User: Which surface of the target does this nanobody cover? The target is an M50 family metallopeptidase from Streptomyces.

Target sequence: MSDLRRAAEHEAAHAICAHVLGVRVRAVEVRSNGSGRTYYSREAWGAPRQMAPTTAAGDLWEREFSILPYIDEACSDLRDFERNHGLGALWQAERTARQILTRHRADVLRLADRLEREHFVRFT

Starting nanobody: EVQLVESGGGLVQPGRSLTLSCAASGFTFPIYFMGWYRQAPGKQRELVAAILGRLILEADSVKGRFTISRDNAKNSIYLQMNSLRPEDTALYYCAAGTLDSDSLYWGQGTQVTVSS

Structure prediction before any mutation:
């Protein structure tokens, strides 16, 4: 089990979902301790319809798409989702994110491969 | 007609336990989320614990002390509250999310008061 790989896939799911929905991703970062972060343009937080699926995408990837064992206690995305969107919006956000991650699974895995090697990826 | 009915609130001394119950009825679509929120006087409503399928989400302030569970009778949840503290005093609301809406259904709440 790799904390770095889990973080890489998690953050890649955020980034790919954002990209598909037209939210500009500035950079993605992961660390060997299993932490990570996706950096969006400032306009992202004025786009709740795009940001709700994007916020939901990381944990959704770990639960439904990753081959790594899901650790049930890693719910930080869902806390952020509750704070920013409210859990009432979660079903539709996850439905949208699931469609995107299903279609773009290979893209997520390719970005995760790159993140695992480089730890920081910037987009122009 | 959708209904969420909470019960089990009351006045208890610090360190004691309470169990809250919530029964859901009248839903025509599957319930994907059920949970407990609380609101203390002068504060915003906050999530306490939720069940989303097999996933359990707990507030940091109650982790290790509160346990959410779902019984074999469909559409009911419980909140076992152990080691209660005065700061747990609040109106506790049951909430449910369904596949046909992107907003939550709310119960009317049950009061929990922790005081010596």
């Amino acid at each position: 089990m790799s904390d770095l790989r889990r973080a890489a896939e998690h953050e890649a799911a955020h980034a790919i979902c954002a990209h598909v929905l037209g939210v500009r991703v500035r950079a993605v970062e992961v660390r060997s301790n299993g932490s990570g972060r996706t950096y969006y343009s400032r306009e992202a937080w004025g786009a709740p319809r795009q940001m709700a699926p994007t916020t939901a995408a990381g944990d959704l990837w770990e639960r439904e798409f990753s081959i790594l064992p899901y650790i049930d206690e890693a719910c930080s995305d869902l806390r952020d989702f509750e704070r920013n969107h409210g859990l009432g919006a979660l079903w539709q956000a996850e439905r949208t994110a699931r469609q995107i991650l299903t279609r773009h699974r290979a893209d997520v895995l390719r970005l995760a491969d790159r993140l695992e090697r480089e730890h920081f990826v910037r987009f122009t | 007609e959708v209904q969420l009915v909470e019960s089990g609130g009351g006045l208890v001394q610090p360190g004691r336990s309470l169990t809250l119950s919530c029964a859901a009825s009248g839903f025509t679509f599957p319930i994907y989320f059920m949970g407990w929120y609380r609101q203390a006087p002068g504060k915003q409503r906050e999530l306490v614990a939720a069940i989303l399928g097999r996933l359990i989400l707990e507030a940091d302030s109650v982790k290790g002390r509160f346990t959410i569970s779902r019984d074999n009778a469909k559409n009911s949840i419980y909140l076992q509250m152990n080691s209660l503290r005065p700061e747990d005093t609040a109106l506790y609301y049951c909430a449910a999310g369904t596949l046909d809406s992107d907003s939550l259904y709310w119960g009317q709440g049950t009061q929990v008061t922790v005081s010596s």

Advisor: It covers a mostly helical patch, where the target's hydrophobic L78, L87 and W91 lie among charged R79 and E82, small G88 and A89, and polar Q92. All structures and binding effects here are computed, so however plausible they seem, none is a measurement.

User: Taking the start as the template, the running best, what does Y32H/F33M/L57G do?

Advisor: Predicted binding is weaker, so the template stays. In its CDR1, Y32 hydrogen-bonds to the target backbone at L87 and G88 and rests on W91, while F33 meets target L87. CDR2's L57 covers target L78 and R79. The variant cannot be placed reliably, and the blame cannot be divided.

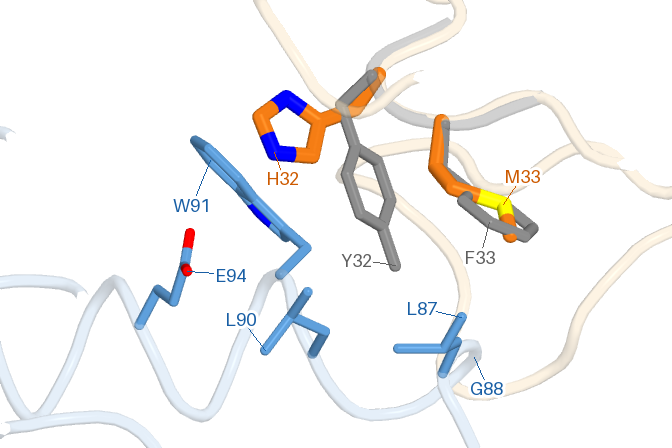
Y32H/F33M overlaid on the template near target L87, G88 and W91, with old side chains gray, new ones orange and target residues blue. Here and below, any dashes link polar atoms that lie close in one sampled model; the text counts only contacts that most of the models share.

User: What about Y32F/T98I/L104P?

Advisor: This is predicted to be advantageous and becomes the template. Without the hydroxyl, F32 gives up the hydrogen bonds but lies against target L87, G88 and W91, suggesting that nonpolar contact suffices there. In CDR3, position 98 has no lasting contact either way, and P104 only grazes target G88, where leucine sat closely. Binder L52 replaces L47 against target L87, and binder L55 eases off target Y70. No single mutation can claim the gain.

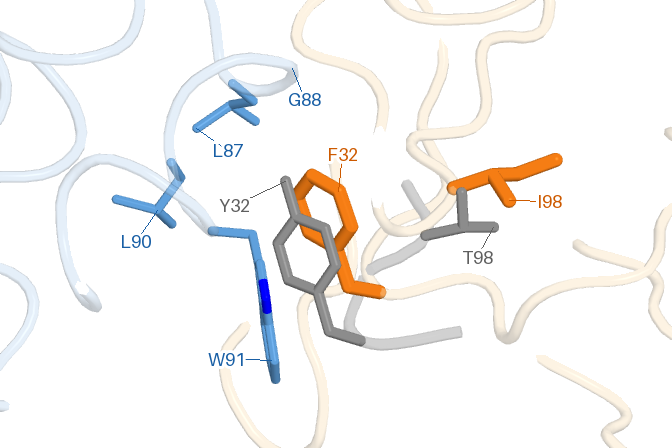
Y32F/T98I with target L87, G88, L90 and W91.

User: And F33M/L57D?

Advisor: The pair is predicted to be very damaging, leaving no dependable model of the complex. F33 normally meets target L87, and L57 target L78 and R79. Aspartate might seem to suit an arginine, but it probably cannot replace leucine's hydrophobic surface.

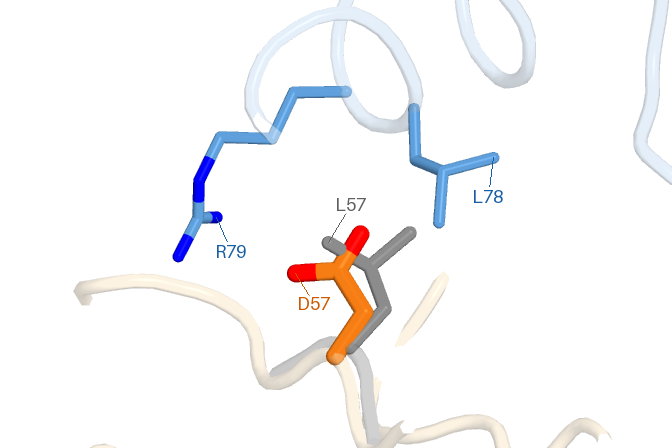
L57D overlaid on the template beside target L78 and R79.

User: How does E58Y/D102P fare?

Advisor: It is predicted to be tolerated, with no real gain, so the template is unchanged. Position 58 in CDR2 keeps its hydrogen bond to target R79, as does 102 in CDR3 to target A89. Both bonds use the binder's backbone, which may explain why these swaps matter little.

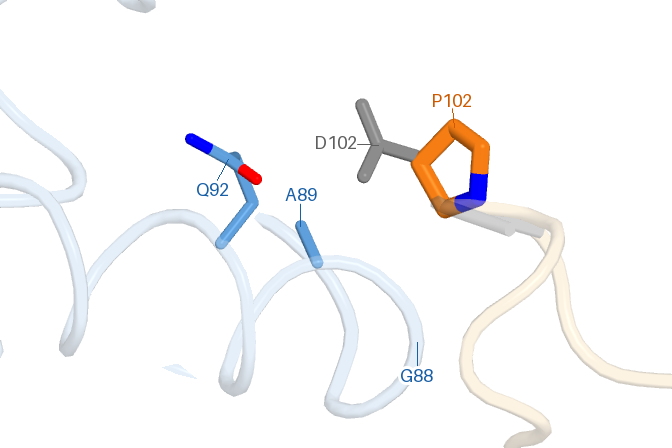
D102P with target G88, A89 and Q92.

User: What happens with L52G/L55D?

Advisor: Predicted binding is far weaker. In the template's CDR2, L52 rests on target L87, while L55 brushes target Y70, D72 and L78. The variant's placement is uncertain, but glycine removes a hydrophobic side chain, and aspartate could be repelled by D72.

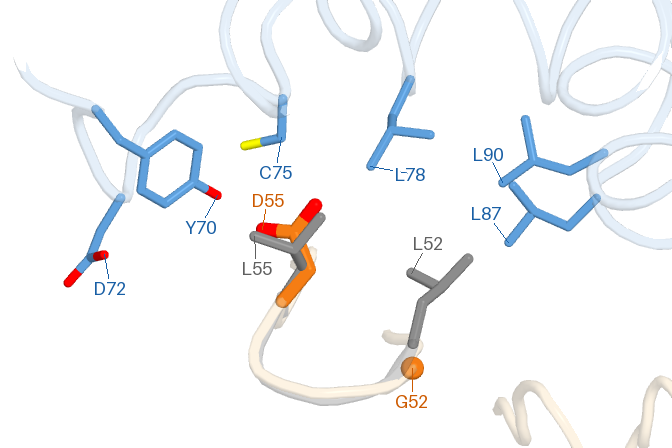
L52G/L55D overlaid on the template near target Y70, D72, L78 and L87.

User: And L57E/S101N?

Advisor: This design is predicted to be severely damaging, and no convincing bound arrangement emerges. CDR3's S101 only skims target G88, so putting a charge where L57 covers target L78 and R79 seems the likelier cause.

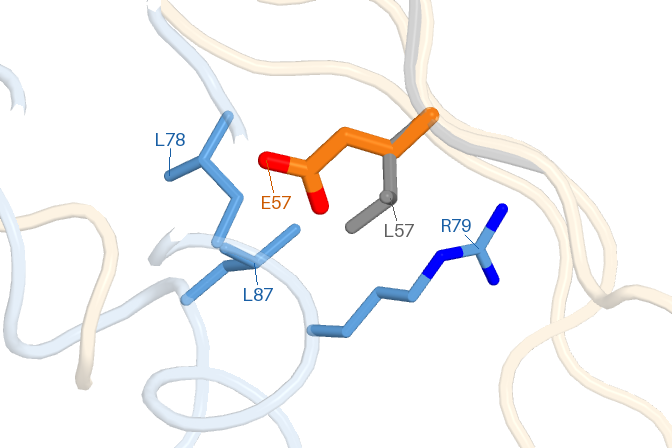
L57E overlaid on the template beside target L78, R79 and L87.

User: What does L99R/D102E do?

Advisor: Predicted binding is stronger, and both CDR3 mutations enter the template. R99 keeps leucine's contact with target W91 and adds a backbone hydrogen bond to target Q92. Arginine's long chain and flat, charged tip generally suit a tryptophan ring. E102 lies against target A89 and Q92, without aspartate's backbone bond to A89. Their separate contributions are unknown.

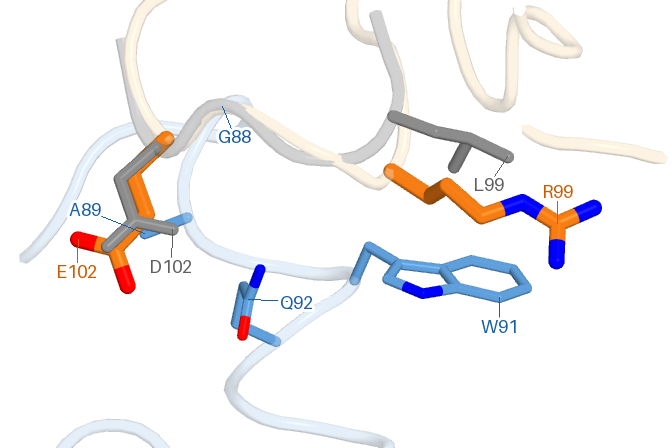
L99R/D102E with target A89, W91 and Q92.

User: How about R54Y/S101T?

Advisor: It is predicted to be damaging. CDR2's R54 forms a salt bridge with target D72, whereas Y54 finds no steady partner. Position 101 just brushes target G88 before and after, so the lost charge pair is a plausible explanation.

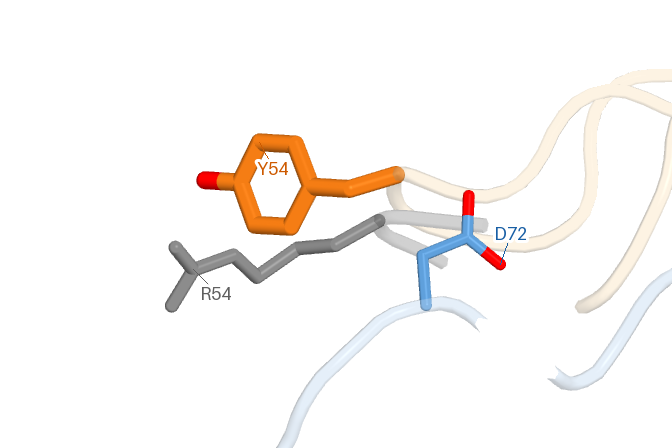
R54Y with target D72.

User: And R54Y/R99Y?

Advisor: Binding is again predicted to be weaker. Y54 now reaches target Y70, but the salt bridge to D72 is gone. Y99 stays on target W91 without the backbone bond to Q92. Aromatic contact apparently does not repay these polar losses.

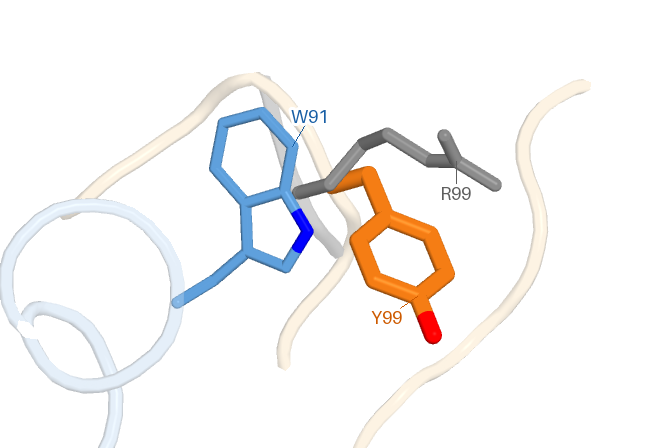
R99Y with target W91.

User: What comes of L55I/I98T?

Advisor: The pair is predicted to be advantageous and is carried into the template. Where L55 only grazes target R63, Y70, D72 and L78, I55 settles against E73 and L78, perhaps because its branching fits better. The restored T98 has no steady contact, like I98, though binder P104 now sits against target G88. An indirect effect through CDR3 is therefore possible too.

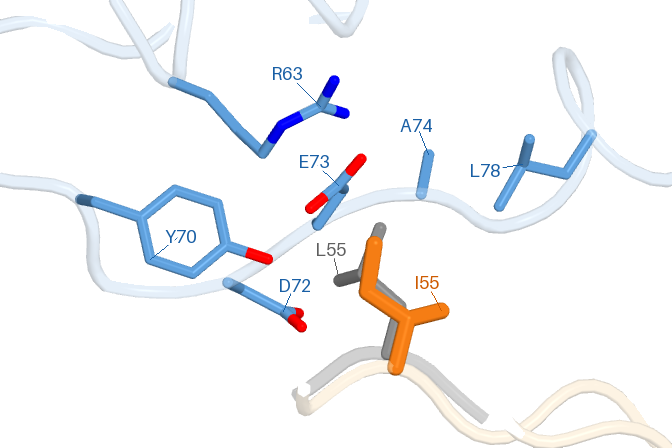
L55I with target Y70, D72, E73 and L78.

User: What about F32Y/R99L?

Advisor: Restoring these starting residues weakens predicted binding. F32 contacts target G88 and W91, but Y32 keeps only W91. L99 also holds on to W91 while losing the backbone bond to target Q92. Either loss could matter.

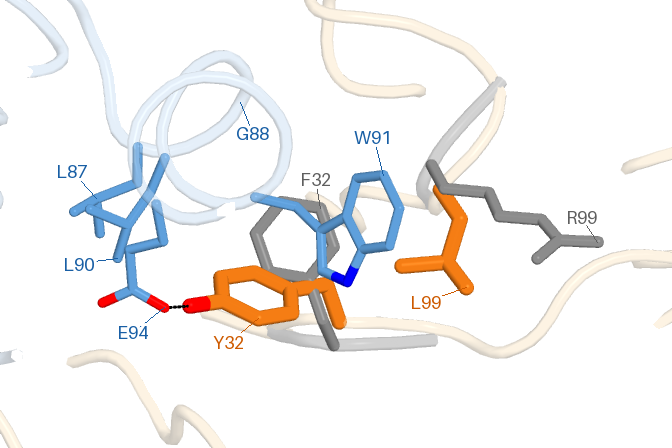
F32Y/R99L with target L87, G88 and W91.

User: And F32W/E102I?

Advisor: This is predicted to be damaging. The larger W32 keeps target W91 and exchanges G88 for L87 and L90. I102 retains the backbone bond to target A89 that E102 makes in this template, and also touches Q92. These contacts do not explain the decline, although binder K63 now approaches target R79, which may cause repulsion.

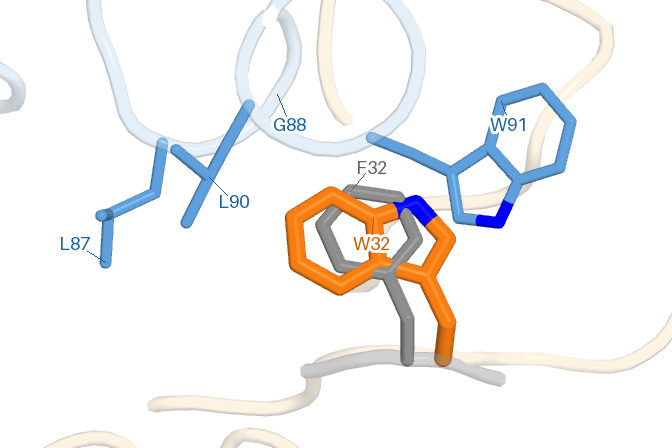
F32W with target L87, G88, L90 and W91.

User: How does L57V/P104N fare?

Advisor: Predicted binding is much weaker. The shorter V57 reaches target L78 but no longer R79. N104 hydrogen-bonds to the backbone of target G88, which binder F33 now touches too. However, I55 loses target L78, and E102 loses both its bond and its packing with target A89. The new contacts seem insufficient to offset this wider loosening.

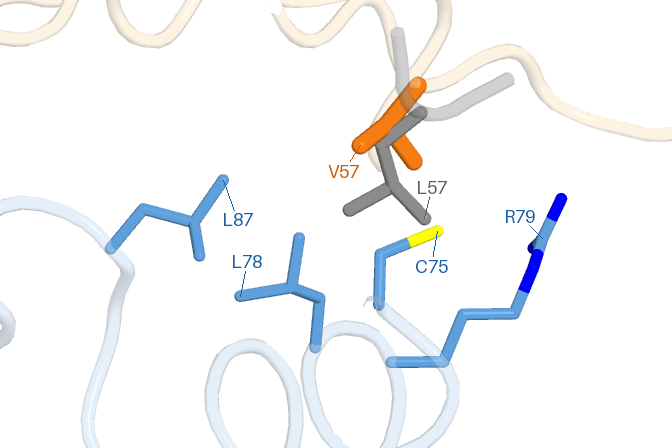
L57V with target C75, L78, R79 and L87.

User: What does F32Y/F33S/A50Y do?

Advisor: It is predicted to be highly damaging, with no trustworthy placement on the target. In the template, F32 meets target G88 and W91, F33 covers target L87, and CDR2's A50 lightly touches that same leucine. Serine may leave a gap there, while tyrosine at 50 may crowd it.

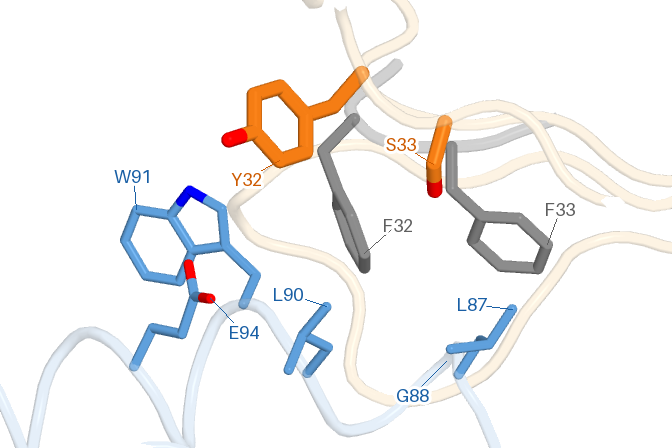
F32Y/F33S overlaid on the template near target L87, G88 and W91.

User: And F33S/I56F?

Advisor: Far weaker binding is predicted, and the new contacts cannot be read with confidence. CDR2's I56 has no lasting target contact, so suspicion falls on removing F33's ring from target L87, though F56 could also disturb its loop.

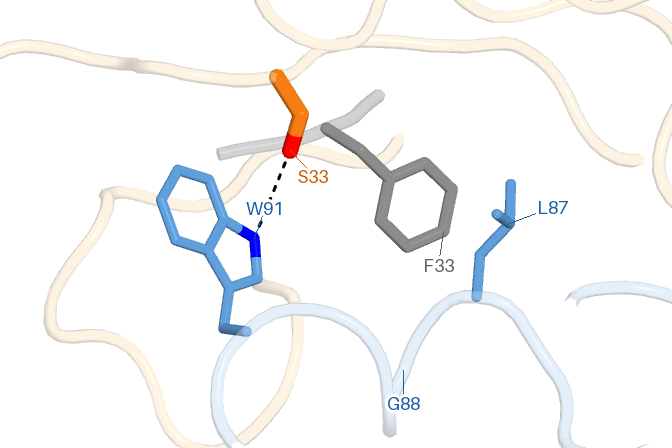
F33S with target L87, G88 and W91.

User: What about A50Y/E102I?

Advisor: This too is predicted to be very damaging, and the complex is poorly defined. E102's backbone bond to target A89 survives isoleucine in F32W/E102I. That points tentatively to A50Y, whose ring may not fit beside target L87.

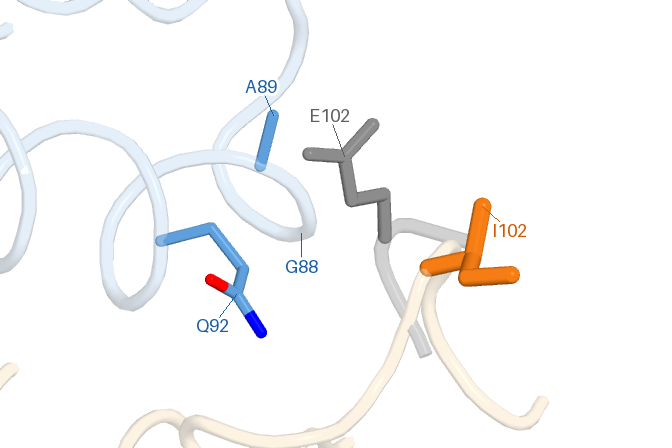
E102I overlaid on the template near target G88, A89 and Q92.

User: What happens with F33I/R54F/A59S?

Advisor: Predicted binding falls sharply, with no reliable bound structure. R54 has no steady target contact in this template, and CDR2's A59 only skims target R79. Isoleucine may thus be a poor substitute for F33 on target L87, although that mutation is not isolated.

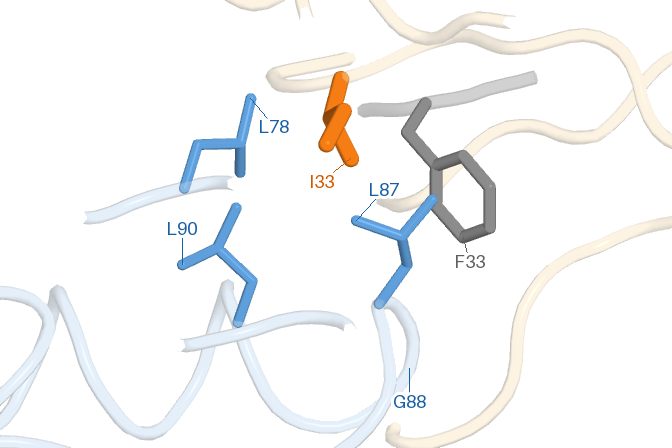
F33I with target L78, L87, G88 and L90.

User: And R99L/E102D?

Advisor: The pair is predicted to be damaging, so the template stands. L99 keeps target W91 and, here, the backbone bond to Q92, while D102 keeps the bond and packing with target A89. Only binder P104's contact with target G88 disappears, so the contacts explain little. The Q92 bond evidently does not require arginine.

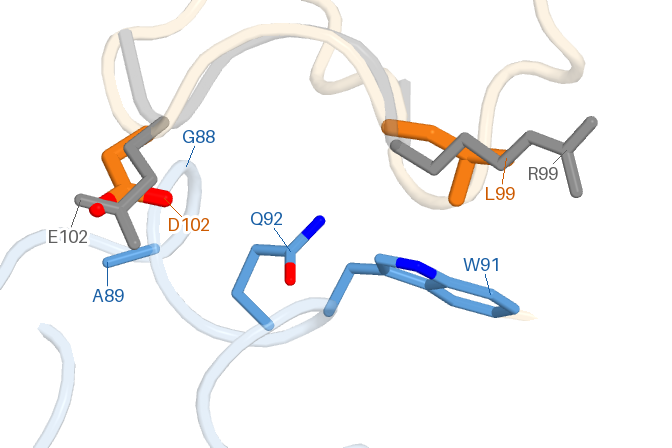
R99L/E102D with target G88, A89, W91 and Q92.

User: Which design ranks best overall?

Advisor: The one carrying Y32F/L55I/L99R/D102E/L104P relative to the start. Its predicted binding is far stronger, and its interface is modelled with moderate confidence.

Its sequence: EVQLVESGGGLVQPGRSLTLSCAASGFTFPIFFMGWYRQAPGKQRELVAAILGRIILEADSVKGRFTISRDNAKNSIYLQMNSLRPEDTALYYCAAGTRDSESPYWGQGTQVTVSS

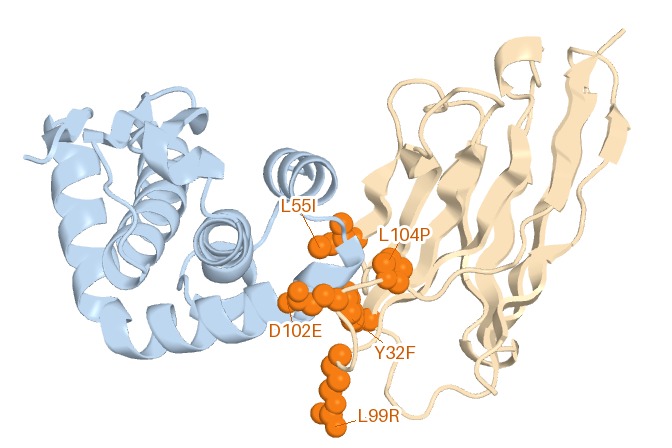
The whole final complex, with the target pale blue, the binder pale orange and side chains that differ from the start as orange spheres.

User: What does this target want from a binder?

Advisor: The predictions favor hydrophobic cover for the target's leucines: binder F33 and L52 on L87, and binder I55 and L57 on L78, with L57 long enough to reach target R79 as well. At target W91 they favor phenylalanine at binder position 32 together with arginine at 99, alongside P104 against target G88.

Polar contacts complete the interface. Framework Y37 hydrogen-bonds to target E82, which framework L47 also touches, though neither position is varied. The binder's backbone at 58, 99 and 102 bonds to target R79, Q92 and A89 respectively. Glutamate is the retained choice at 102, although other side chains preserve that bond. R54 also seems worth keeping, even if its salt bridge to target D72 appears only in some models.

The predictions argue against replacing F33's ring, shortening or charging L57, stripping the hydrophobic side chains from 52 and 55, or putting a bulky ring at 50. Because every design combines mutations, these preferences for individual positions remain inferences.